# Side-chain swaps in a minibinder against holo-[acyl-carrier-protein] synthase

The starting design is a 66-residue minibinder of three helices, with the first two lying against its target, holo-[acyl-carrier-protein] synthase. All structures and outcomes here are computed rather than measured, so real binding may differ.

Target sequence: MGILGIGIDVVEIKRIHILIKNIKIKLAHRILSNNELKKYFLTKNTSIFLAKHFAVKEASAKALGIGIQNGIFFNNFELYTEKLGKPKIRFLHNAKLLQKKFNIKHIHVSITKEKNYIHALVILEN

Starting design: DEAIEAFADRLGEQYDRAERLEGPEESEPFAQAFDNYLRVFLGGDDSPASLAATERALDAVVAVMQ

Predicted structure:
């Protein structure tokens, strides 16, 4: 067992709010998977929702060591919650292909909301 | 601040332009450029030079779509 990658990201919630004001639903479509979009339409605070998802996906891309490029998009990652509220992420599409290529067996996620910021940590492990 | 707001407005205009041409979700070069732009803007490493560079990259992609 070994750590294959670590990613951390910090997102200012206010910047998400500015983008929502200017490009509205288009922002959600760029960041979110289809399943996450369904949840997005049920949430009251869209800025916090998008900030959490963005931060986790950016941290995931950093942990992979490739970033959001070469056919990897934000909506290739999907954040969900287990029974006790534990955040988890699954890789989709081209990100899933990379997960298999690098033999990533475990993906660990931690998210903290501060008043103005979302902090996300992702650890990839085989 | 006003500079950040103005930048976000220009991003919205680029997205609207691309959508009128082909729809941004169907153009992989645009989608990649747009996602990278979001990364720079939201990642806090948003120096004026970085924002201008990503804006120029988006402009170039939209120009080719026409």
């Amino acid at each position: 067992m070994g750590i294959l990658g670590i990613g951390i990201d910090v997102v200012e919630i206010k910047r998400i709010h500015i983008l929502i004001k200017n490009i509205k639903i288009k922002l959600a479509h760029r960041i979110l998977s289809n399943n996450e979009l369904k949840k997005y339409f049920l949430t009251k605070n869209t800025s916090i929702f998008l900030a959490k998802h963005f931060a986790v996906k950016e941290a995931s891309a950093k942990a992979l060591g490739i970033g959001i490029q070469n056919g990897i998009f934000f909506n290739n990652f999907e954040l969900y919650t287990e029974k006790l509220g534990k955040p988890k992420i699954r890789f989709l599409h081209n990100a899933k292909l990379l997960q298999k290529k690098f033999n990533i067996k475990h993906i660990h996620v931690s998210i903290t909301k501060e008043k103005n910021y979302i902090h996300a940590l992702v650890i990839l492990e085989n | 601040d006003e500079a950040i707001e103005a930048f976000a407005d220009r991003l919205g205009e680029q997205y609207d332009r691309a959508e009128r041409l082909e729809g941004p979700e169907e153009s992989e070069p645009f989608a990649q450029a747009f996602d990278n732009y979001l990364r720079v803007f939201l990642g806090g490493d948003d120096s004026p030079a970085s924002l201008a560079a990503t804006e120029r990259a988006l402009d170039a992609v939209v120009a080719v779509m026409q």

The binder's first helix sets acidic side chains opposite target Lys21 and Lys26. Its second lays Phe34, Leu38, Phe41 and Leu42 along a largely hydrophobic surface that includes target Ile16, Leu19, Ile23 and Leu27. Binder Asp35 and Asp46 add salt bridges to target Arg30 and Arg15, respectively.

## Y15R/R39M

What happens when binder Tyr15 becomes arginine and Arg39 becomes methionine? Predicted affinity holds about level, and the start remains the working design. On the first helix, the new arginine trades tyrosine's contacts with target Lys26 and Arg30 for Asn22. On the second, methionine rests against target Glu58 as arginine did. Salt bridges to target Lys21 and Lys26 disappear, perhaps offset by new contacts with its Ile18 and Arg15.

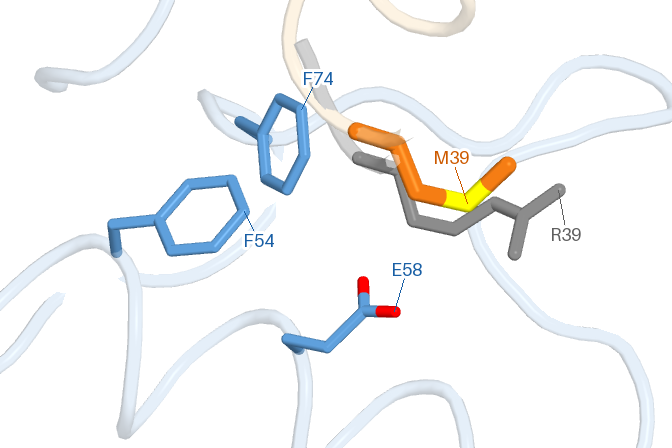
R39M, with the old side chain in gray, the new one in orange, and target Phe54, Glu58 and Phe74 in blue. The close-ups each come from a single predicted structure, whose polar contacts are dashed; the text counts only contacts that most of the models share.

## I4L/D9R

How does the first helix take leucine for Ile4 and arginine for Asp9? Predicted affinity rises sharply, and both swaps enter the working design. The contacts do little to explain it. Ile4 leaned on target Arg15, whereas leucine only grazes Arg15 and Ile18, and position 9 just brushes target Asn22 either way. Elsewhere, binder Asp46 settles against target Arg15. Neither swap can be credited alone.

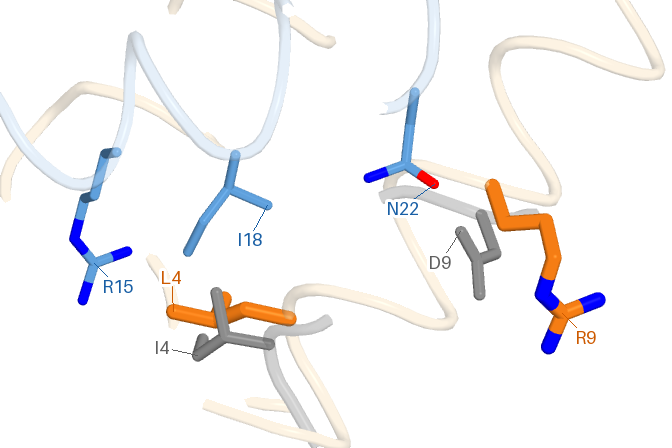
I4L/D9R with target Arg15, Ile18 and Asn22.

## E19F/F41D

What if binder Glu19 becomes phenylalanine while Phe41 becomes aspartate? The variant scores alongside the working design and is not kept. Position 19 loses its salt bridge to target Lys26. Position 41 gives up packing against target Arg15 and Leu19, but keeps its backbone hydrogen bond and pairs its new charge with Arg15. That pairing, plus a new one between binder Glu26 and target Arg30, may balance the losses.

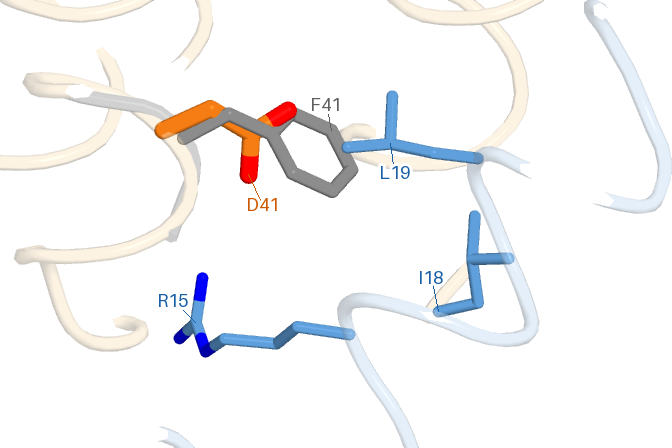
F41D with target Arg15, Ile18 and Leu19.

## F7L/Q32R

What comes of leucine at binder Phe7 with arginine at Gln32? The modelled interaction is about as strong as before, so neither swap carries forward. Position 7 has no lasting contact with the target in either form. Gln32 hydrogen-bonded to the target backbone at Asn70, Gly71 and Ile72, while arginine merely skims that loop. New backbone hydrogen bonds from binder Gly44 and Asp45 to target Arg15 may compensate, or the glutamine's bonds may be worth little.

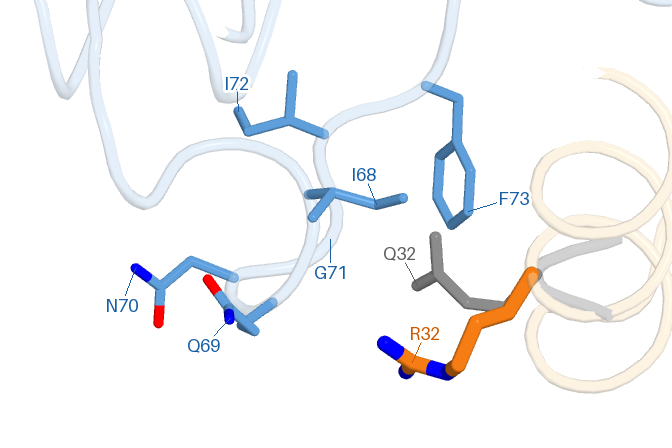
Q32R with the target stretch from Ile68 to Phe73.

## E26P/Q32E

How do proline at binder Glu26 and glutamate at Gln32 fare? The variant is superior by the score and becomes the working design. Glu32 stays against target Phe73 but loses the contact with Gln69 and the hydrogen bonds to the target backbone. Pro26 lightly meets target Arg30, where glutamate had no settled contact. Proline may stiffen its loop, and an acid at 32 may suit this basic target, but the pair leaves those effects entangled.

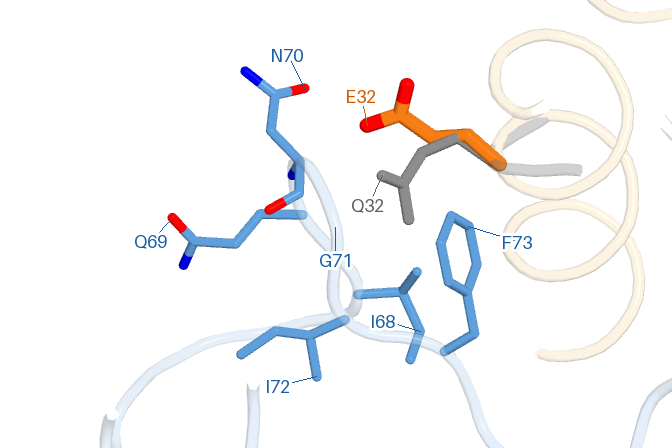
Q32E with target Ile68, Gln69, Asn70, Gly71, Ile72 and Phe73.

## M65L

Does leucine in place of Met65, on the binder's third helix, matter? Predicted affinity hardly moves, and methionine stays. Neither side chain engages the target. Packing shifts elsewhere, with binder Leu4 and Ala8 gaining contacts and Asp46 losing some, to no evident net effect.

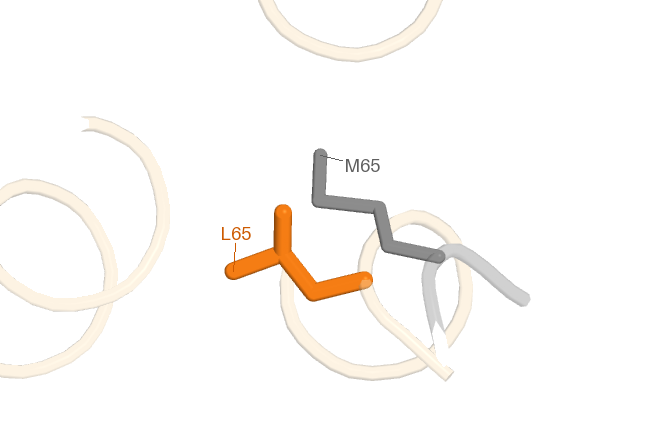
M65L, with the old binder laid onto the new pose and no target residue near enough to draw.

## D1Y/R9D

What follows when binder Asp1 becomes tyrosine and Arg9 returns to aspartate? The modelled interaction gets much weaker, and both swaps are dropped. Asp1 scarcely reached target Ile18, whereas tyrosine lies against Lys14 and Ile18 and hydrogen-bonds to Glu12. Position 9 still only brushes target Asn22, but binder Glu5 loses its hydrogen bond there and Asp46 its packing against target Arg15. Together with I4L/D9R, this hints that Arg9 helps, though it never changes alone.

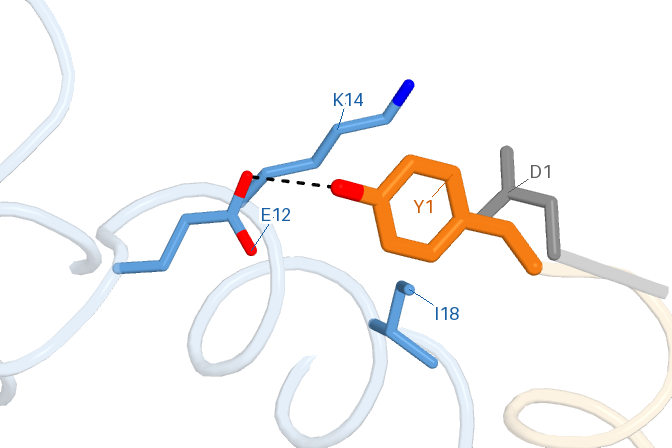
D1Y with target Glu12, Lys14 and Ile18.

## L11A

What does trimming binder Leu11 to alanine do? Predicted affinity rises, and Ala11 joins the working design. Leucine pressed against target Ile23 from the first helix, and alanine hardly reaches it. The gain belongs to this swap, although reduced contact is no explanation in itself. Possibly leucine crowded the interface, or alanine's strong helical preference steadies the binder.

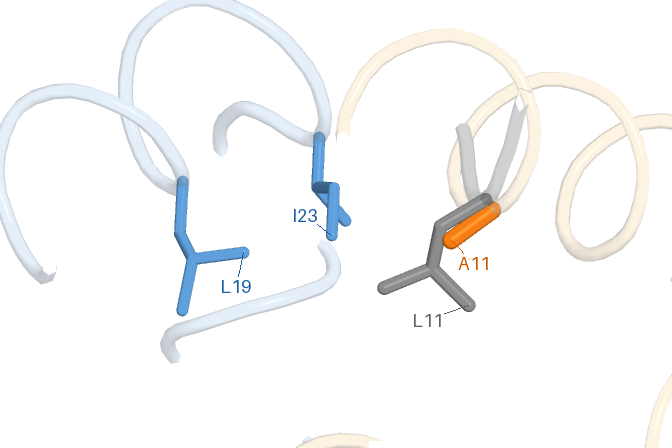
L11A with target Leu19 and Ile23.

## E32Q/A49E

What if binder Glu32 reverts to glutamine and Ala49 becomes glutamate? By the model, this variant is far less likely to bind, and it is set aside. It cannot be placed reliably on the target, so there are no new contacts to interpret. Beforehand, Glu32 touched target Phe73 and Ala49, on the third helix, had no regular partner on the target. Either swap could be responsible.

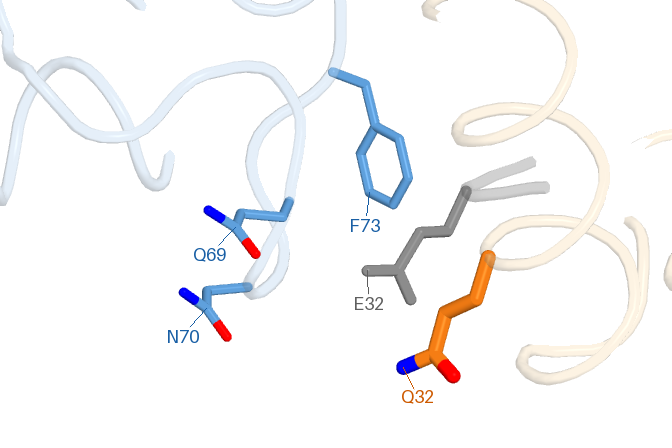
E32Q, with the variant laid onto the earlier design's pose beside target Gln69, Asn70 and Phe73.

## G12F

How does phenylalanine do in place of binder Gly12? It scores far below the working design, which keeps glycine. Glycine sat at the edge of contact with target Asn22 and Ile23, and the ring now presses on both and on Lys26. Meanwhile, binder Glu5 loses its hold on target Ile18 and Asn22, and binder Asp16 loses its salt bridge to Lys26. The added bulk probably disturbs how the first helix sits.

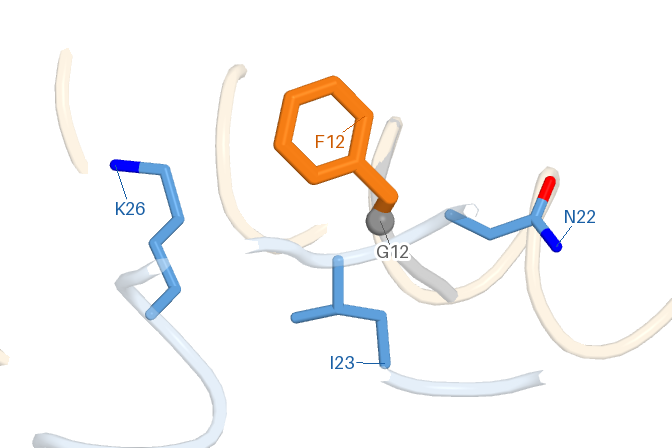
G12F with target Asn22, Ile23 and Lys26.

## E32Q/L42F

What is the effect of glutamine at binder Glu32 with phenylalanine at Leu42? Predicted affinity falls steeply, and neither is retained. Gln32 regains its hydrogen bonds to the target backbone, and Phe42 meets the same target residues as leucine: Arg15, Ile16, Leu19 and Phe54. Nothing in these contacts accounts for the drop. The ring may fit poorly, but both variants carrying E32Q fare badly, which also casts suspicion on losing the glutamate.

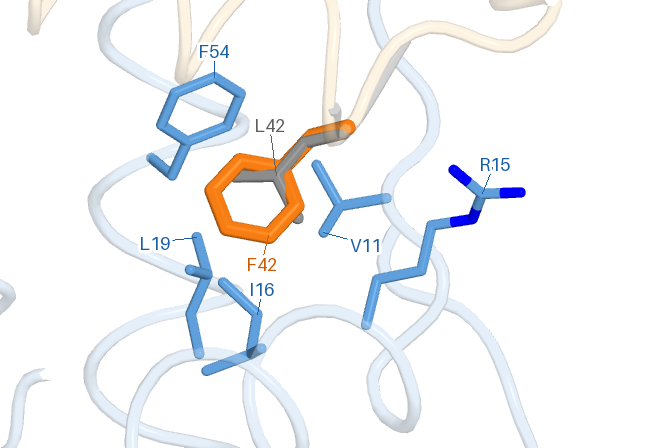
L42F with target Val11, Arg15, Ile16, Leu19 and Phe54.

## L4W/E19Q

What do tryptophan at Leu4 and glutamine at Glu19 bring to the binder's first helix? By the score it is a draw, and the working design stands. Tryptophan keeps leucine's contact with target Arg15 but not with Ile18. Glutamine lies against target Lys26 without the salt bridge, again suggesting that this charge pair is dispensable.

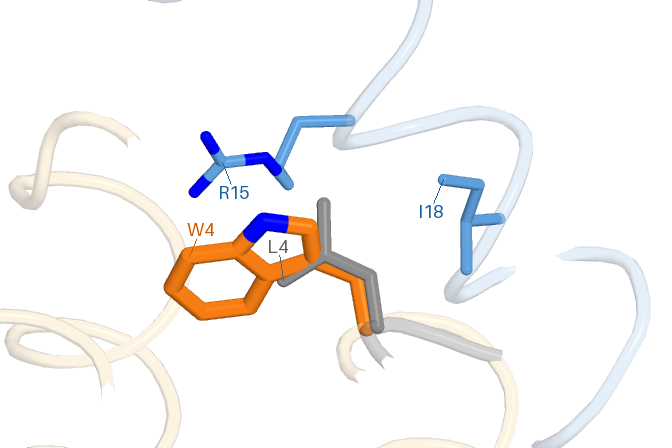
L4W with target Arg15 and Ile18.

## A31W/F41Y

How does the binder's second helix respond to tryptophan at Ala31 and tyrosine at Phe41? The variant is markedly inferior by the score and is discarded. Tyr41 preserves phenylalanine's contacts with target Arg15 and Leu19. Trp31 meets target Arg30 instead of Phe73, while binder Tyr15 loses contact with Arg30 and binder Asp35 loses its hydrogen bond to the backbone of target Phe74. Crowding by tryptophan looks the likelier cause, though it is not isolated.

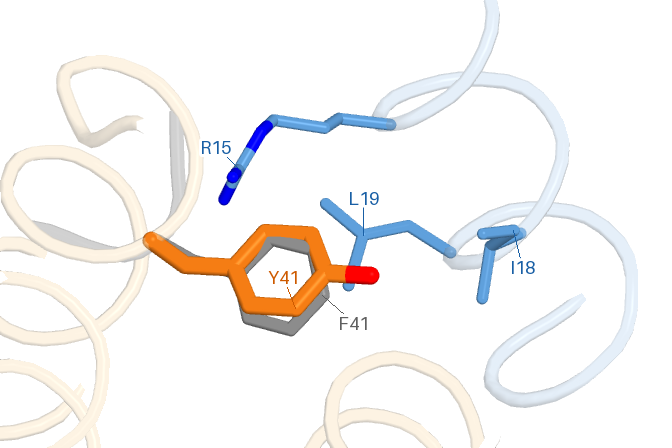
F41Y with target Arg15, Ile18 and Leu19.

## F41I/L42Y

What about isoleucine at binder Phe41 beside tyrosine at Leu42? The modelled interaction weakens greatly, so the earlier residues stay. Ile41 loses phenylalanine's backbone hydrogen bond and its contact with target Leu19, and only grazes Arg15. Tyr42 keeps leucine's neighbors and hydrogen-bonds to the backbone of target Arg15 and Ile16. Those bonds may not repay the lost packing or the cost of putting a hydroxyl in greasy surroundings.

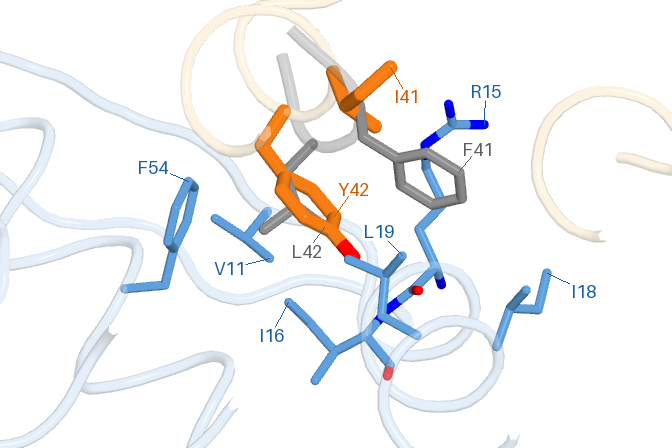
F41I/L42Y with target Val11, Arg15, Ile16, Ile18, Leu19 and Phe54.

## D35W/D46R

What happens with tryptophan at binder Asp35 and arginine at Asp46? Predicted affinity falls a long way, and the pair is rejected. Trp35 lies against target Ile68, Phe73 and Phe74, but forfeits the salt bridge to Arg30 and the hydrogen bond to Phe74. In the binder's loop, Arg46 pairs with target Glu12 instead of Arg15, and sits near the like charges of Lys14 and Arg15. Poorer charge matching at either site is a plausible cause.

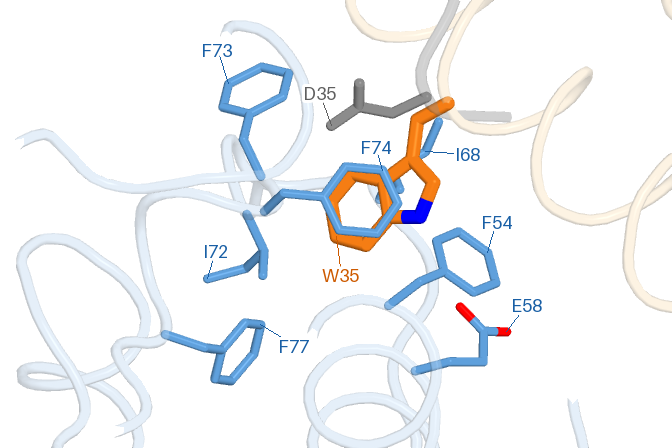
D35W with target residues including Ile68, Phe73 and Phe74.

## E5Y/E19Y

How do tyrosines fare in place of binder Glu5 and Glu19? The variant scores far below the working design, and both glutamates remain. Tyr5 still touches target Ile18 but loses the salt bridge to Lys21 and the hydrogen bond to Asn22. Tyr19 rests on target Lys26 with no charge to pair. Since other variants lose the salt bridge at 19 with little net change, position 5 is the stronger suspect.

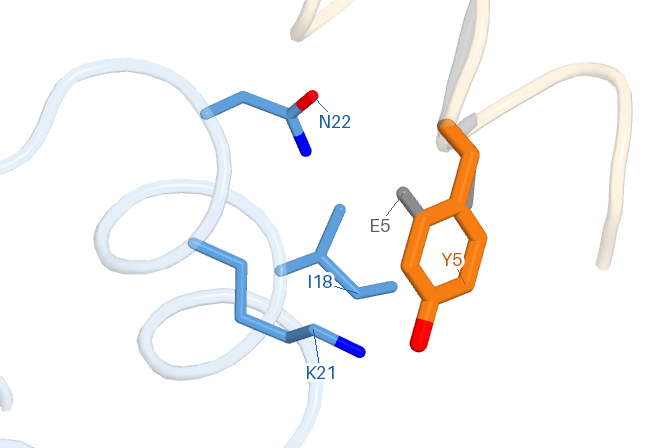
E5Y with target Ile18, Lys21 and Asn22.

## The final design: I4L/D9R/L11A/E26P/Q32E

The best design of the series, with predicted affinity far above that of the start, is: DEALEAFARRAGEQYDRAERLEGPEPSEPFAEAFDNYLRVFLGGDDSPASLAATERALDAVVAVMQ

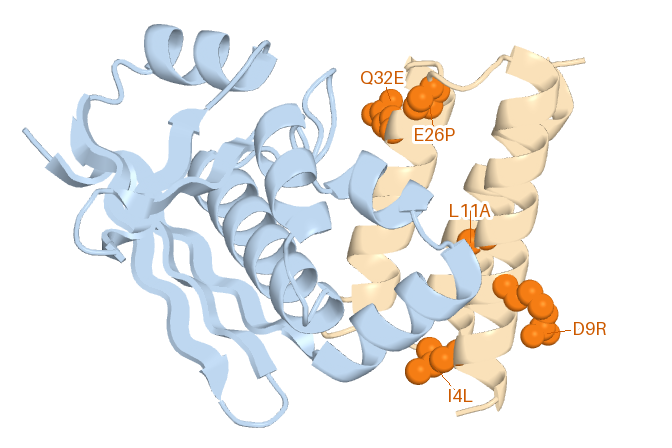
The final complex, with the target in pale blue, the binder in pale orange, and side chains that differ from the start as orange spheres.

## What this target wants from a binder

The predictions favor a hydrophobic strip flanked by acids. On the binder's second helix, Phe34, Leu38, Phe41 and Leu42 cover target Ile16, Leu19, Ile23, Leu27 and Phe54. Leucine is the safest choice at 42, where aromatic rings appear only in much weaker-scoring pairs of swaps. Position 41 seems more flexible, since a variant with an aspartate there, paired with target Arg15, holds level.

Around that strip, the model favors keeping binder Glu5, Asp16, Asp35 and Asp46 opposite target Lys21, Lys26, Arg30 and Arg15, respectively. Binder Glu19 appears to matter less. Leu4 with Arg9, and Pro26 with Glu32, are favored as pairs in the binder.

The clearest evidence, from single swaps, favors small residues where the first helix passes target Ile23: alanine at 11 and glycine at 12. Alanine probably suits binder position 31 as well. The predictions argue against bulk at these sites and against trading the main acids for rings or positive charges, even when the new side chain touches more of the target.